# Mutating a nanobody against a DUF3764 protein

The target was a DUF3764 domain-containing protein from Chloroflexota, possibly a single domain of it.

Target sequence: MSTIMVINNTVEDYDRWRAIFDSQKDARLEYGIVQKALYQNKAEPNKVIGIFEVEDMARVQAYMKHIEEAGIMDDAGLIDNQATPVNDVS

Starting nanobody, numbered sequentially along the chain: EVQLVESGGGLVQPGGSLRLSCAASGSTLSRKDLAWYRQAPGKGRELVAGITNRGDTNYADSVKGRFTISRDNAKNTLYLQMNSLRPEDTAVYYCAFSLMGGFITEENLYWGQGTLVTVSS

This is the structural model for those sequences.
């Protein structure tokens, strides 16, 4: 059973974050994390909203642990990360 | 490797104070939602206090007004100031961080090893 996650990130620099984010596409897929959408706030370019379909939360936790231990979040300049699992009510 | 090491626990009289510390290595705490949990003998773990990566705090009703959570980002350290301690505060206290903000459950937390606090006459 998959879950939709809404991610709100604030980053130090969008271009720096985006390069590292894009480099992680294959890694996210290996952990069952599929990007569905990515939005940049019009007024605040360093605020980003992502929509992800995730296979299960245990695999998300494993991915997040991996990128934390690899220093990838620090390299990407991540300031704030807020994750909200949501139901599809359409 | 990420390590969380709690310290500052011990034996204290009712009405006393303790300050718990949680030092991290291998992880930058300033971007994390952080929490203190406690586990009394024979009980499950319960949330004591949380602090978001934006600095918003929340407390269990049983500790409001007595405990203060704080963080020192320069030292990569989380604190819990515990005042007016009561026997029911006796527990092993764990620091924890969420790997993602805004979504805090026991299953989503990275845990320290714990430090024992005993409040007894």
């Amino acid at each position: 059973m998959s879950t939709i996650m809404v991610i709100n990130n604030t980053v130090e620099d969008y271009d720096r974050w985006r390069a590292i984010f894009d480099s992680q596409k294959d890694a996210r897929l290996e952990y069952g994390i599929v990007q569905k959408a990515l939005y940049q706030n019009k007024a605040e370019p360093n605020k980003v909203i992502g929509i992800f379909e995730v296979e299960d939360m245990a695999r998300v936790q494993a991915y997040m642990k991996h990128i934390e231990e690899a220093g990838i979040m620090d390299d990407a300049g991540l300031i704030d990360n807020q994750a909200t699992p949501v139901n599809d009510v359409s | 490797e990420v390590q969380l090491v709690e310290s500052g626990g011990g034996l204290v009289q009712p009405g006393g104070s303790l300050r718990l510390s949680c030092a991290a290595s291998g992880s930058t705490l300033s971007r994390k939602d952080l929490a203190w949990y406690r586990q009394a003998p024979g009980k499950g773990r319960e949330l004591v206090a949380g602090i978001t990566n934006r600095g918003d705090t929340n407390y269990a009703d049983s500790v409001k007004g007595r405990f203060t959570i704080s963080r020192d980002n320069a030292k990569n350290t989380l604190y819990l100031q515990m005042n007016s301690l009561r026997p029911e505060d006796t527990a092993v206290y764990y620091c924890a961080f969420s790997l993602m903000g805004g979504f805090i459950t026991e299953e989503n937390l990275y845990w320290g090893q714990g430090t024992l606090v005993t409040v007894s006459s």

All structures and binding effects described here were predicted by computer, not measured in a laboratory.

## The strand around target D80

The first variant changed the nanobody's R to M at position 31 (CDR1) and N to K at position 53 (CDR2). R31 had formed a salt bridge with target D74 and leaned on L78 and I79, while N53 hydrogen-bonded to target D80 and Q82. After these mutations, the predicted affinity was about the same. The variant could not be placed reliably on the target, so its contacts were unknown. The starting design remained the incumbent, the best so far.

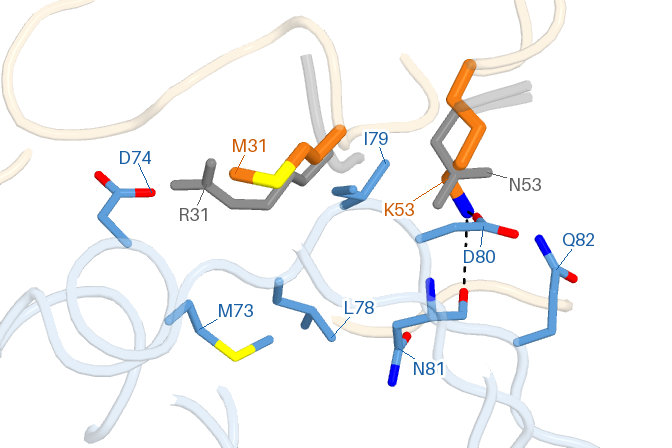
R31M and N53K near target D74, I79, D80 and Q82, with old side chains gray, new ones orange and target residues blue. Only one of the repeated predictions is pictured each time, with dashes for its possible hydrogen bonds; only those that persist from model to model count as bonds in the text.

Next came G to H at position 26 and G to V at position 101 (CDR3). G26 had grazed target E68, and G101 had paired its backbone with those of target N81 and A83. This variant was likely to bind about as well as the incumbent and was not kept. H26 remained peripheral. V101 rested on Q82 and kept the A83 bond, but backbone bonds to N81 and from the binder's G102 to Q82 disappeared, so gains and losses may have cancelled.

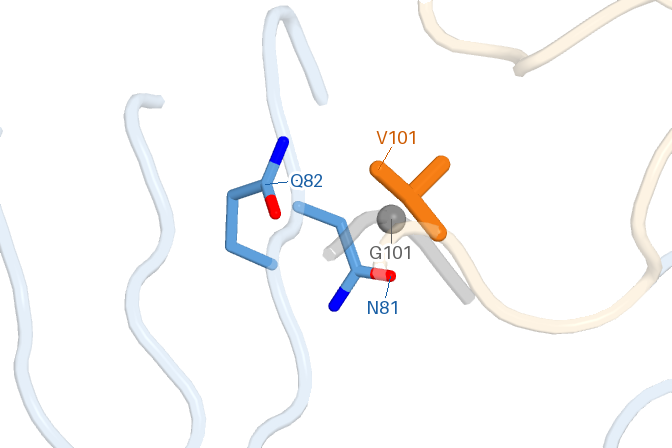
G101V beside target N81 and Q82.

## The helical face and its surroundings

Within CDR3, F to I at position 103 was combined with L to D at position 109. F103 had lain against target M57 and P85; L109 had no lasting partner. In terms of predicted binding, the pair was an improvement, and this variant became the incumbent. I103 made a backbone hydrogen bond with target A83, and its neighbor I104 settled against target M5 and M57. D109 hydrogen-bonded to target Q61 and, through a backbone bond, to K65. An acid plausibly suited that polar, lysine-bearing patch of helix, although neither mutation could be credited alone.

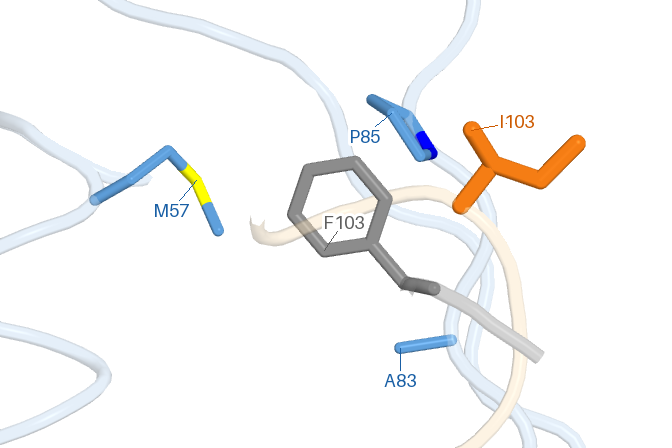
F103I with target M57, A83 and P85.

The following variant carried L to G at position 99 and D to I at position 109. L99 had nestled against target M64, K65 and E68, and D109 had engaged Q61 and K65. The mutations probably impaired binding and were dropped. No dependable model of the complex emerged, but glycine offers no side chain to cover the helix, and isoleucine's side chain cannot hydrogen-bond.

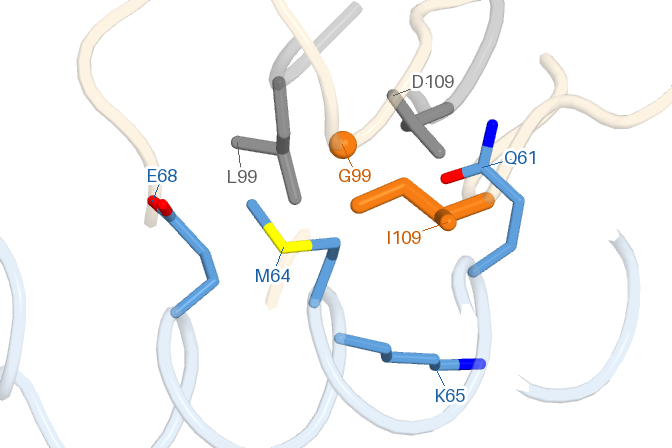
L99G and D109I with target Q61, M64, K65 and E68.

S to H at position 27 was then tried with I to F at position 104. S27 had hydrogen-bonded to target E68, and I104 had touched target M5, M57, A83 and P85. With these mutations, the binder was expected to bind worse, so the incumbent stayed. Both new side chains were bulkier, but the variant's placement was too uncertain to show any crowding.

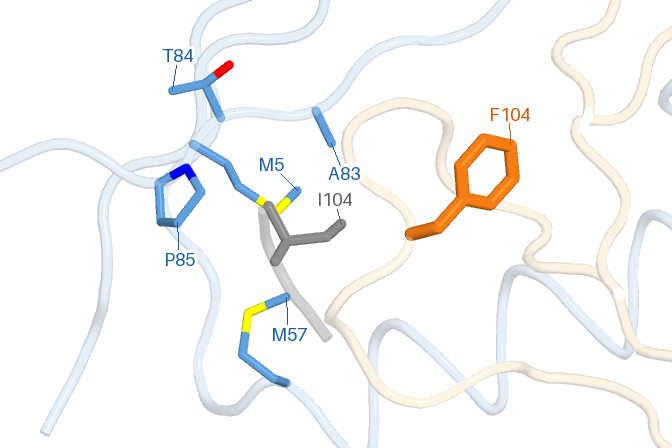
I104F, laid onto the earlier design's pose, near target M5, M57, A83 and P85.

In CDR1, G to S at position 26 accompanied D to P at position 33. The old residues had only brushed target E68 and Q82, respectively. The predicted consequence for complex formation was a large loss, and the variant was discarded. It had no trustworthy binding geometry. Since so little direct contact was at stake, removing a glycine or adding a proline may have distorted the loop.

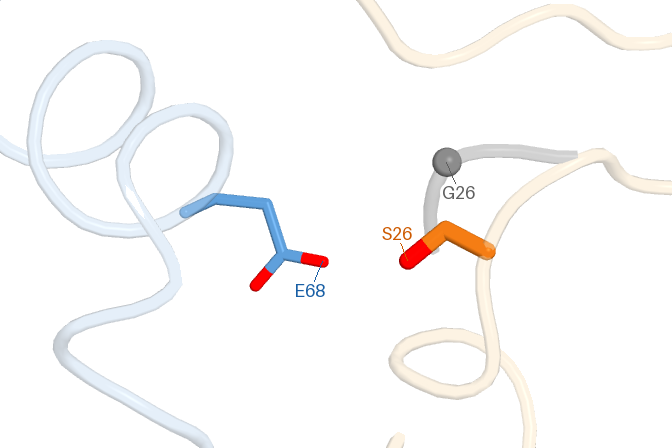
G26S, laid onto the earlier design's pose, near target E68.

## CDR2 and CDR3 across strand and helix

A single mutation followed, N to V at position 53, where the asparagine had hydrogen-bonded to target D80. After this change, the predicted affinity was higher, and the variant took over as incumbent. V53 sat against D80. The binder's D33 gained a hydrogen bond to target Q82, and M100 gained a backbone bond to A83, while G101 lost its bond to N81. A compact, branched side chain may have seated the loops better along the strand, outweighing an exposed hydrogen bond that water could also supply.

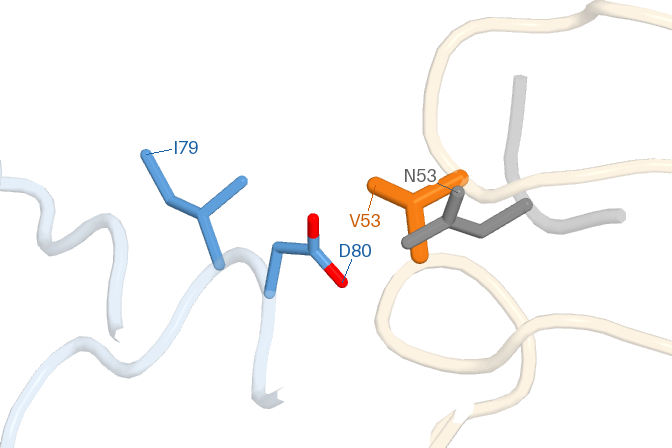
N53V next to target I79 and D80.

M to Q at position 100 was paired with D to L at position 109. M100 had contacted target V60 and A83 and bonded to the A83 backbone; D109 had hydrogen-bonded to target Q61 and touched K65. The variant was likely to bind far less avidly than the incumbent and was set aside. Q100 hydrogen-bonded to target N81 but lost V60 and the A83 backbone bond, while L109 merely skimmed K65. The likely problem was mismatched polarity: an amide in a largely nonpolar site, and a hydrocarbon at a polar one.

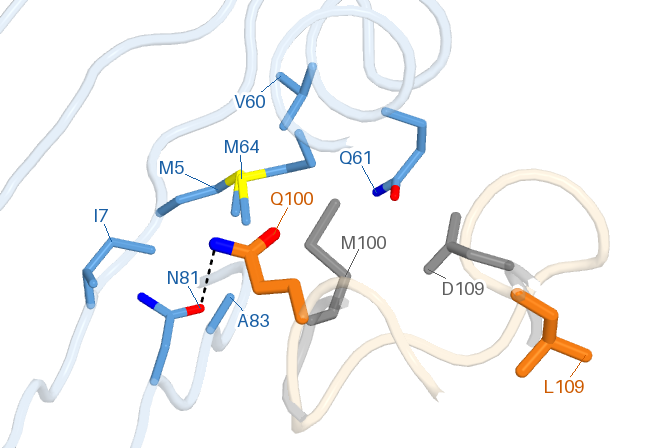
M100Q and D109L among target V60, Q61, M64, N81 and A83.

The next mutations were I to P at position 104 and E to D at position 107. By this stage, neither residue held a persistent target contact. In terms of computed binding, the variant was a step forward, and it became the incumbent. P104 and D107 also stayed clear of the target, so contacts did not explain the gain. Proline may have stiffened CDR3 in a useful shape, but the two effects were not separated.

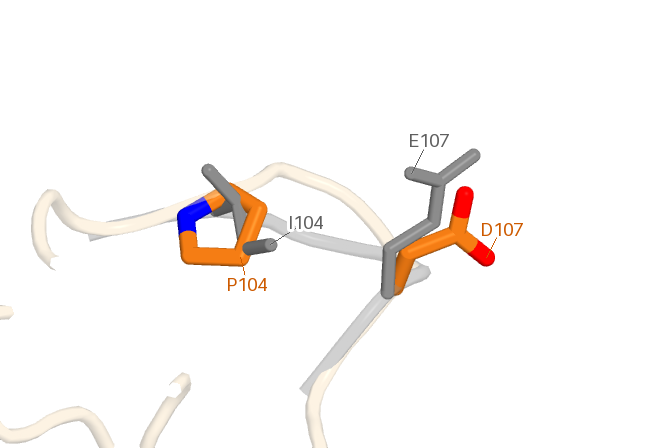
E107D and I104P, with no target residue close enough to be drawn.

Another variant combined S to N at position 27 with L to F at position 99. S27 had hydrogen-bonded to target E68. L99 had covered target M64, K65 and E68 and made a backbone hydrogen bond to N81. The pair probably impaired binding severely and was not retained. N27 touched E68 without bonding to it, and F99 kept the helix contacts but lost the N81 bond. The binder's G102 also released target Q82, suggesting that the larger residues had shifted CDR3 along the strand.

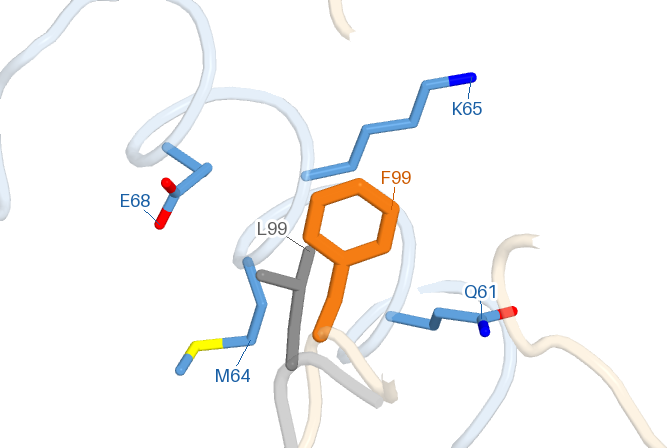
L99F against target Q61, M64, K65 and E68.

G to P at position 102 came with D to E at position 109. The G102 backbone had hydrogen-bonded to target Q82, and D109 to target Q61. With both mutations, the binder was predicted to bind much worse, leaving the incumbent in place. P102 hardly reached Q82 and A83, and E109 touched Q61 and K65 without the hydrogen bond. Proline lacks a backbone NH and glutamate is longer than aspartate, so either could have spoiled the bonding geometry.

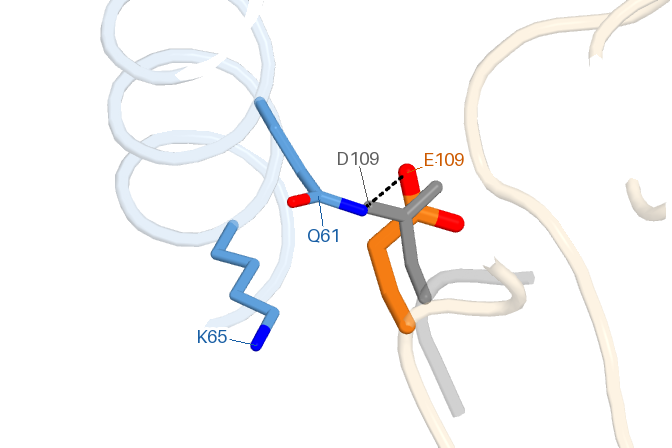
D109E beside target Q61 and K65.

The subsequent variant had S to R at position 27 and L to M at position 99, replacing the serine bonded to target E68 and the leucine spanning target M64, K65 and E68. The computed effect on complex formation was a large loss, and neither mutation was carried forward. Its position on the target was unresolved. Long, flexible side chains may have fitted these sites poorly.

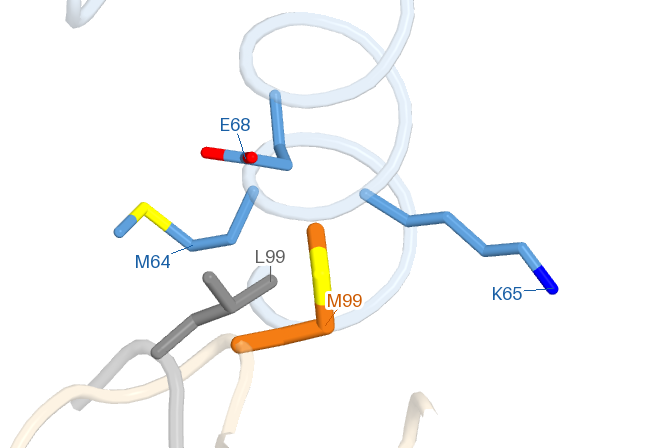
L99M with target M64, K65 and E68.

L to T at position 99 was tested alone, again replacing the leucine that covered the target helix and bonded through its backbone to N81. Afterward, the predicted affinity was lower, and leucine was kept. T99 still reached target M64, K65 and E68, but the N81 bond was gone. Together with the glycine, phenylalanine and methionine variants, this suggested that leucine's particular size and shape let it meet helix and strand at once.

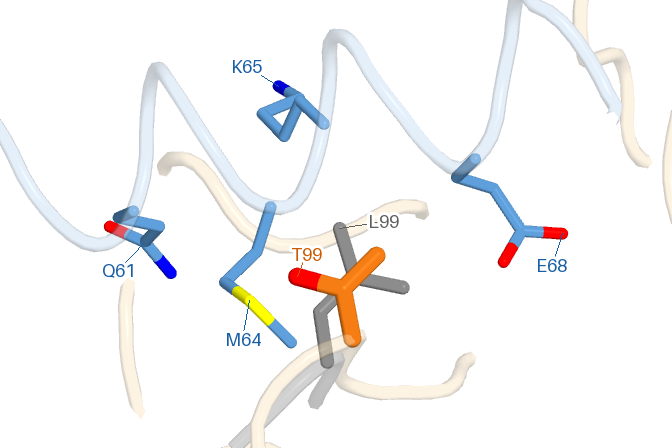
L99T near target Q61, M64, K65 and E68.

## The flanks of the interface

V to A at position 53 was joined by Y to Q at position 110. V53 had rested on target D80, and Y110 had hydrogen-bonded to target E69. This variant was expected to bind much less avidly than the incumbent and was rejected. A53 lost steady contact, Q110 only grazed target K65, and the binder's D33 lost its bond to Q82. Both replacements were probably too short to reach the former partners.

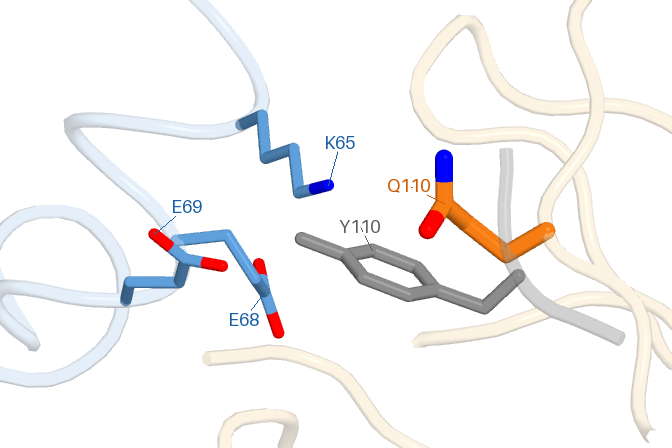
Y110Q near target K65, E68 and E69.

Then came S to G at position 27 and G to L at position 101. S27 had supplied its hydrogen bond to target E68, whereas G101 now lay only lightly against target N81 and Q82. For predicted binding, this was a long step backward, and the incumbent stood. L101 leaned on Q82 and made backbone bonds with N81 and A83, but the binder's D33 and M100 lost their bonds to Q82 and A83. G27 had no hydroxyl for E68. Since valine at 101 had been tolerated in an earlier pair, losing the serine may have contributed, though leucine's bulk could have too.

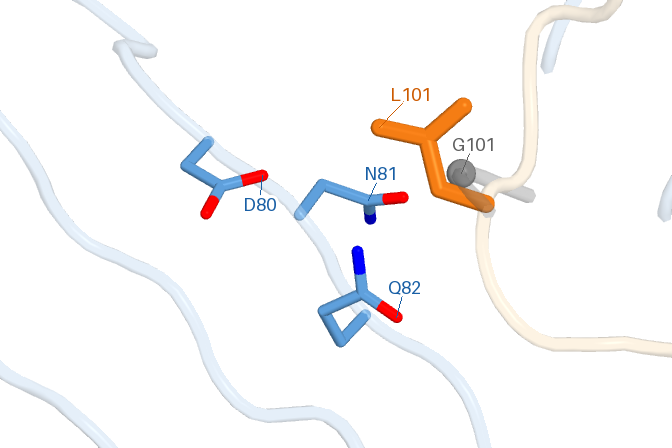
G101L alongside target D80, N81 and Q82.

D to N at position 33 was combined with V to N at position 53. D33 had hydrogen-bonded to target Q82 while sitting near the like-charged D80, which V53 touched. The mutations probably weakened binding greatly and were abandoned. N53 regained its hydrogen bond to D80, but N33 disengaged, and the binder's L99 and M100 lost their backbone bonds to the strand. Any relief of charge repulsion apparently failed to compensate, although the return of N53 obscured the effect of N33.

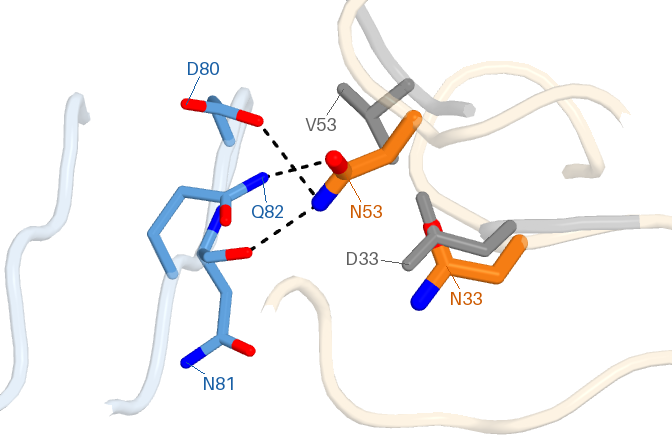
V53N and D33N near target D80, N81 and Q82, with the old binder laid onto the new pose.

## CDR1 near target D74 and I79

R to T at position 31 was made on its own. R31 had formed salt bridges with target E12 and D74, touched L78 and hydrogen-bonded to its backbone. With this mutation, the binder was predicted to bind better, and the variant became the incumbent. T31 simply rested against target I79. The exposed salt bridges may have been worth less than the cost of immobilizing and partly desolvating arginine, whereas a short, branched residue could fit cheaply.

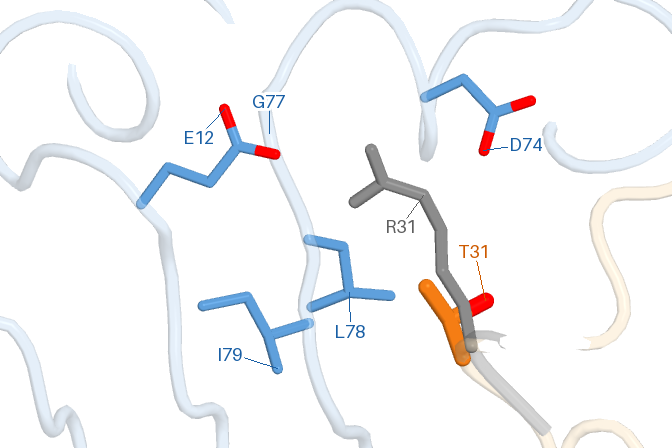
R31T among target E12, D74, L78 and I79.

T to R at position 31 was coupled with M to L at position 100. T31 had touched target I79, and M100 had contacted target V60 and A83. The predicted consequence for complex formation was a loss, so the incumbent was retained. R31 recovered its former contacts, while L100 kept the A83 backbone bond and exchanged V60 for target M57. Restoring arginine could account for the decline, leaving leucine's own effect uncertain.

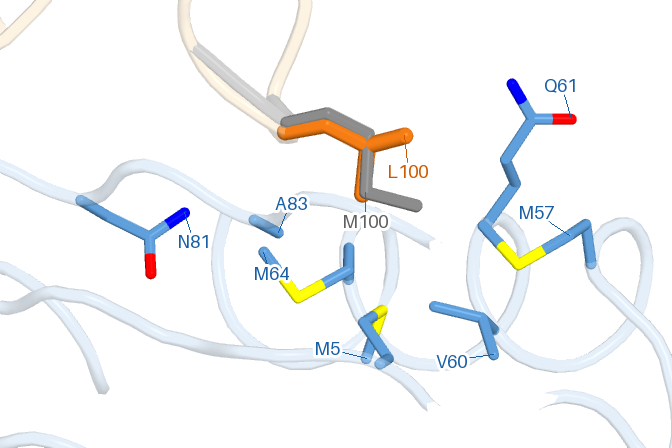
M100L among target M57, V60, M64 and A83.

S to R at position 27 was tried with T to L at position 31, replacing the partners of target E68 and I79. After these mutations, the computed affinity was far lower, and both were discarded. R27 formed salt bridges with target E68 and D74, but L31 scarcely reached I79. The binder's T28, D33 and V53 lost their contacts with target D74, Q82 and D80, respectively. The bulkier side chains probably displaced CDR1 and CDR2.

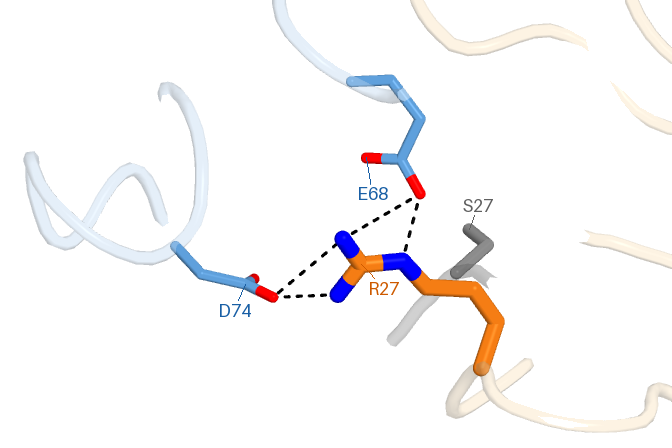
S27R with target E68 and D74.

## What this target wants from a binder

The best design carried R to T at position 31, N to V at 53, F to I at 103, I to P at 104, E to D at 107 and L to D at 109. It was predicted to bind far better than the starting nanobody, with a confidently modelled interface.

Final sequence: EVQLVESGGGLVQPGGSLRLSCAASGSTLSTKDLAWYRQAPGKGRELVAGITVRGDTNYADSVKGRFTISRDNAKNTLYLQMNSLRPEDTAVYYCAFSLMGGIPTEDNDYWGQGTLVTVSS

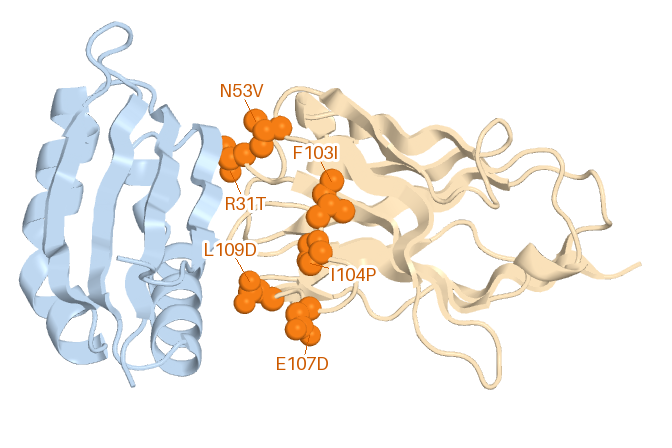
The whole final complex, with the target pale blue, the binder pale orange and side chains that differ from the start as orange spheres.

The predictions favored a CDR3 spanning helix and strand. On the binder, that meant leucine at 99 against target M64, K65 and E68, a nonpolar residue such as methionine at 100 by V60 and A83, and glycine at 102. The backbones of these residues hydrogen-bonded to target N81, A83 and Q82, respectively. A short acid at 109 served target Q61 and K65, and tyrosine at 110 reached E69. P104 and D107 were favored as a pair without direct contact.

In CDR1 and CDR2, the models preferred compact side chains: serine at 27 for target E68, threonine at 31 for I79 and valine at 53 for D80. The binder's T28, K32 and D33 added polar links to target D74, E68 and Q82.

The predictions argued against replacing L99, S27 or D109, putting proline at 33 or 102, and using arginine in CDR1 positions 27 or 31 merely to collect salt bridges. Most of these warnings came from paired mutations; the single-mutation evidence supported T31, V53 and L99.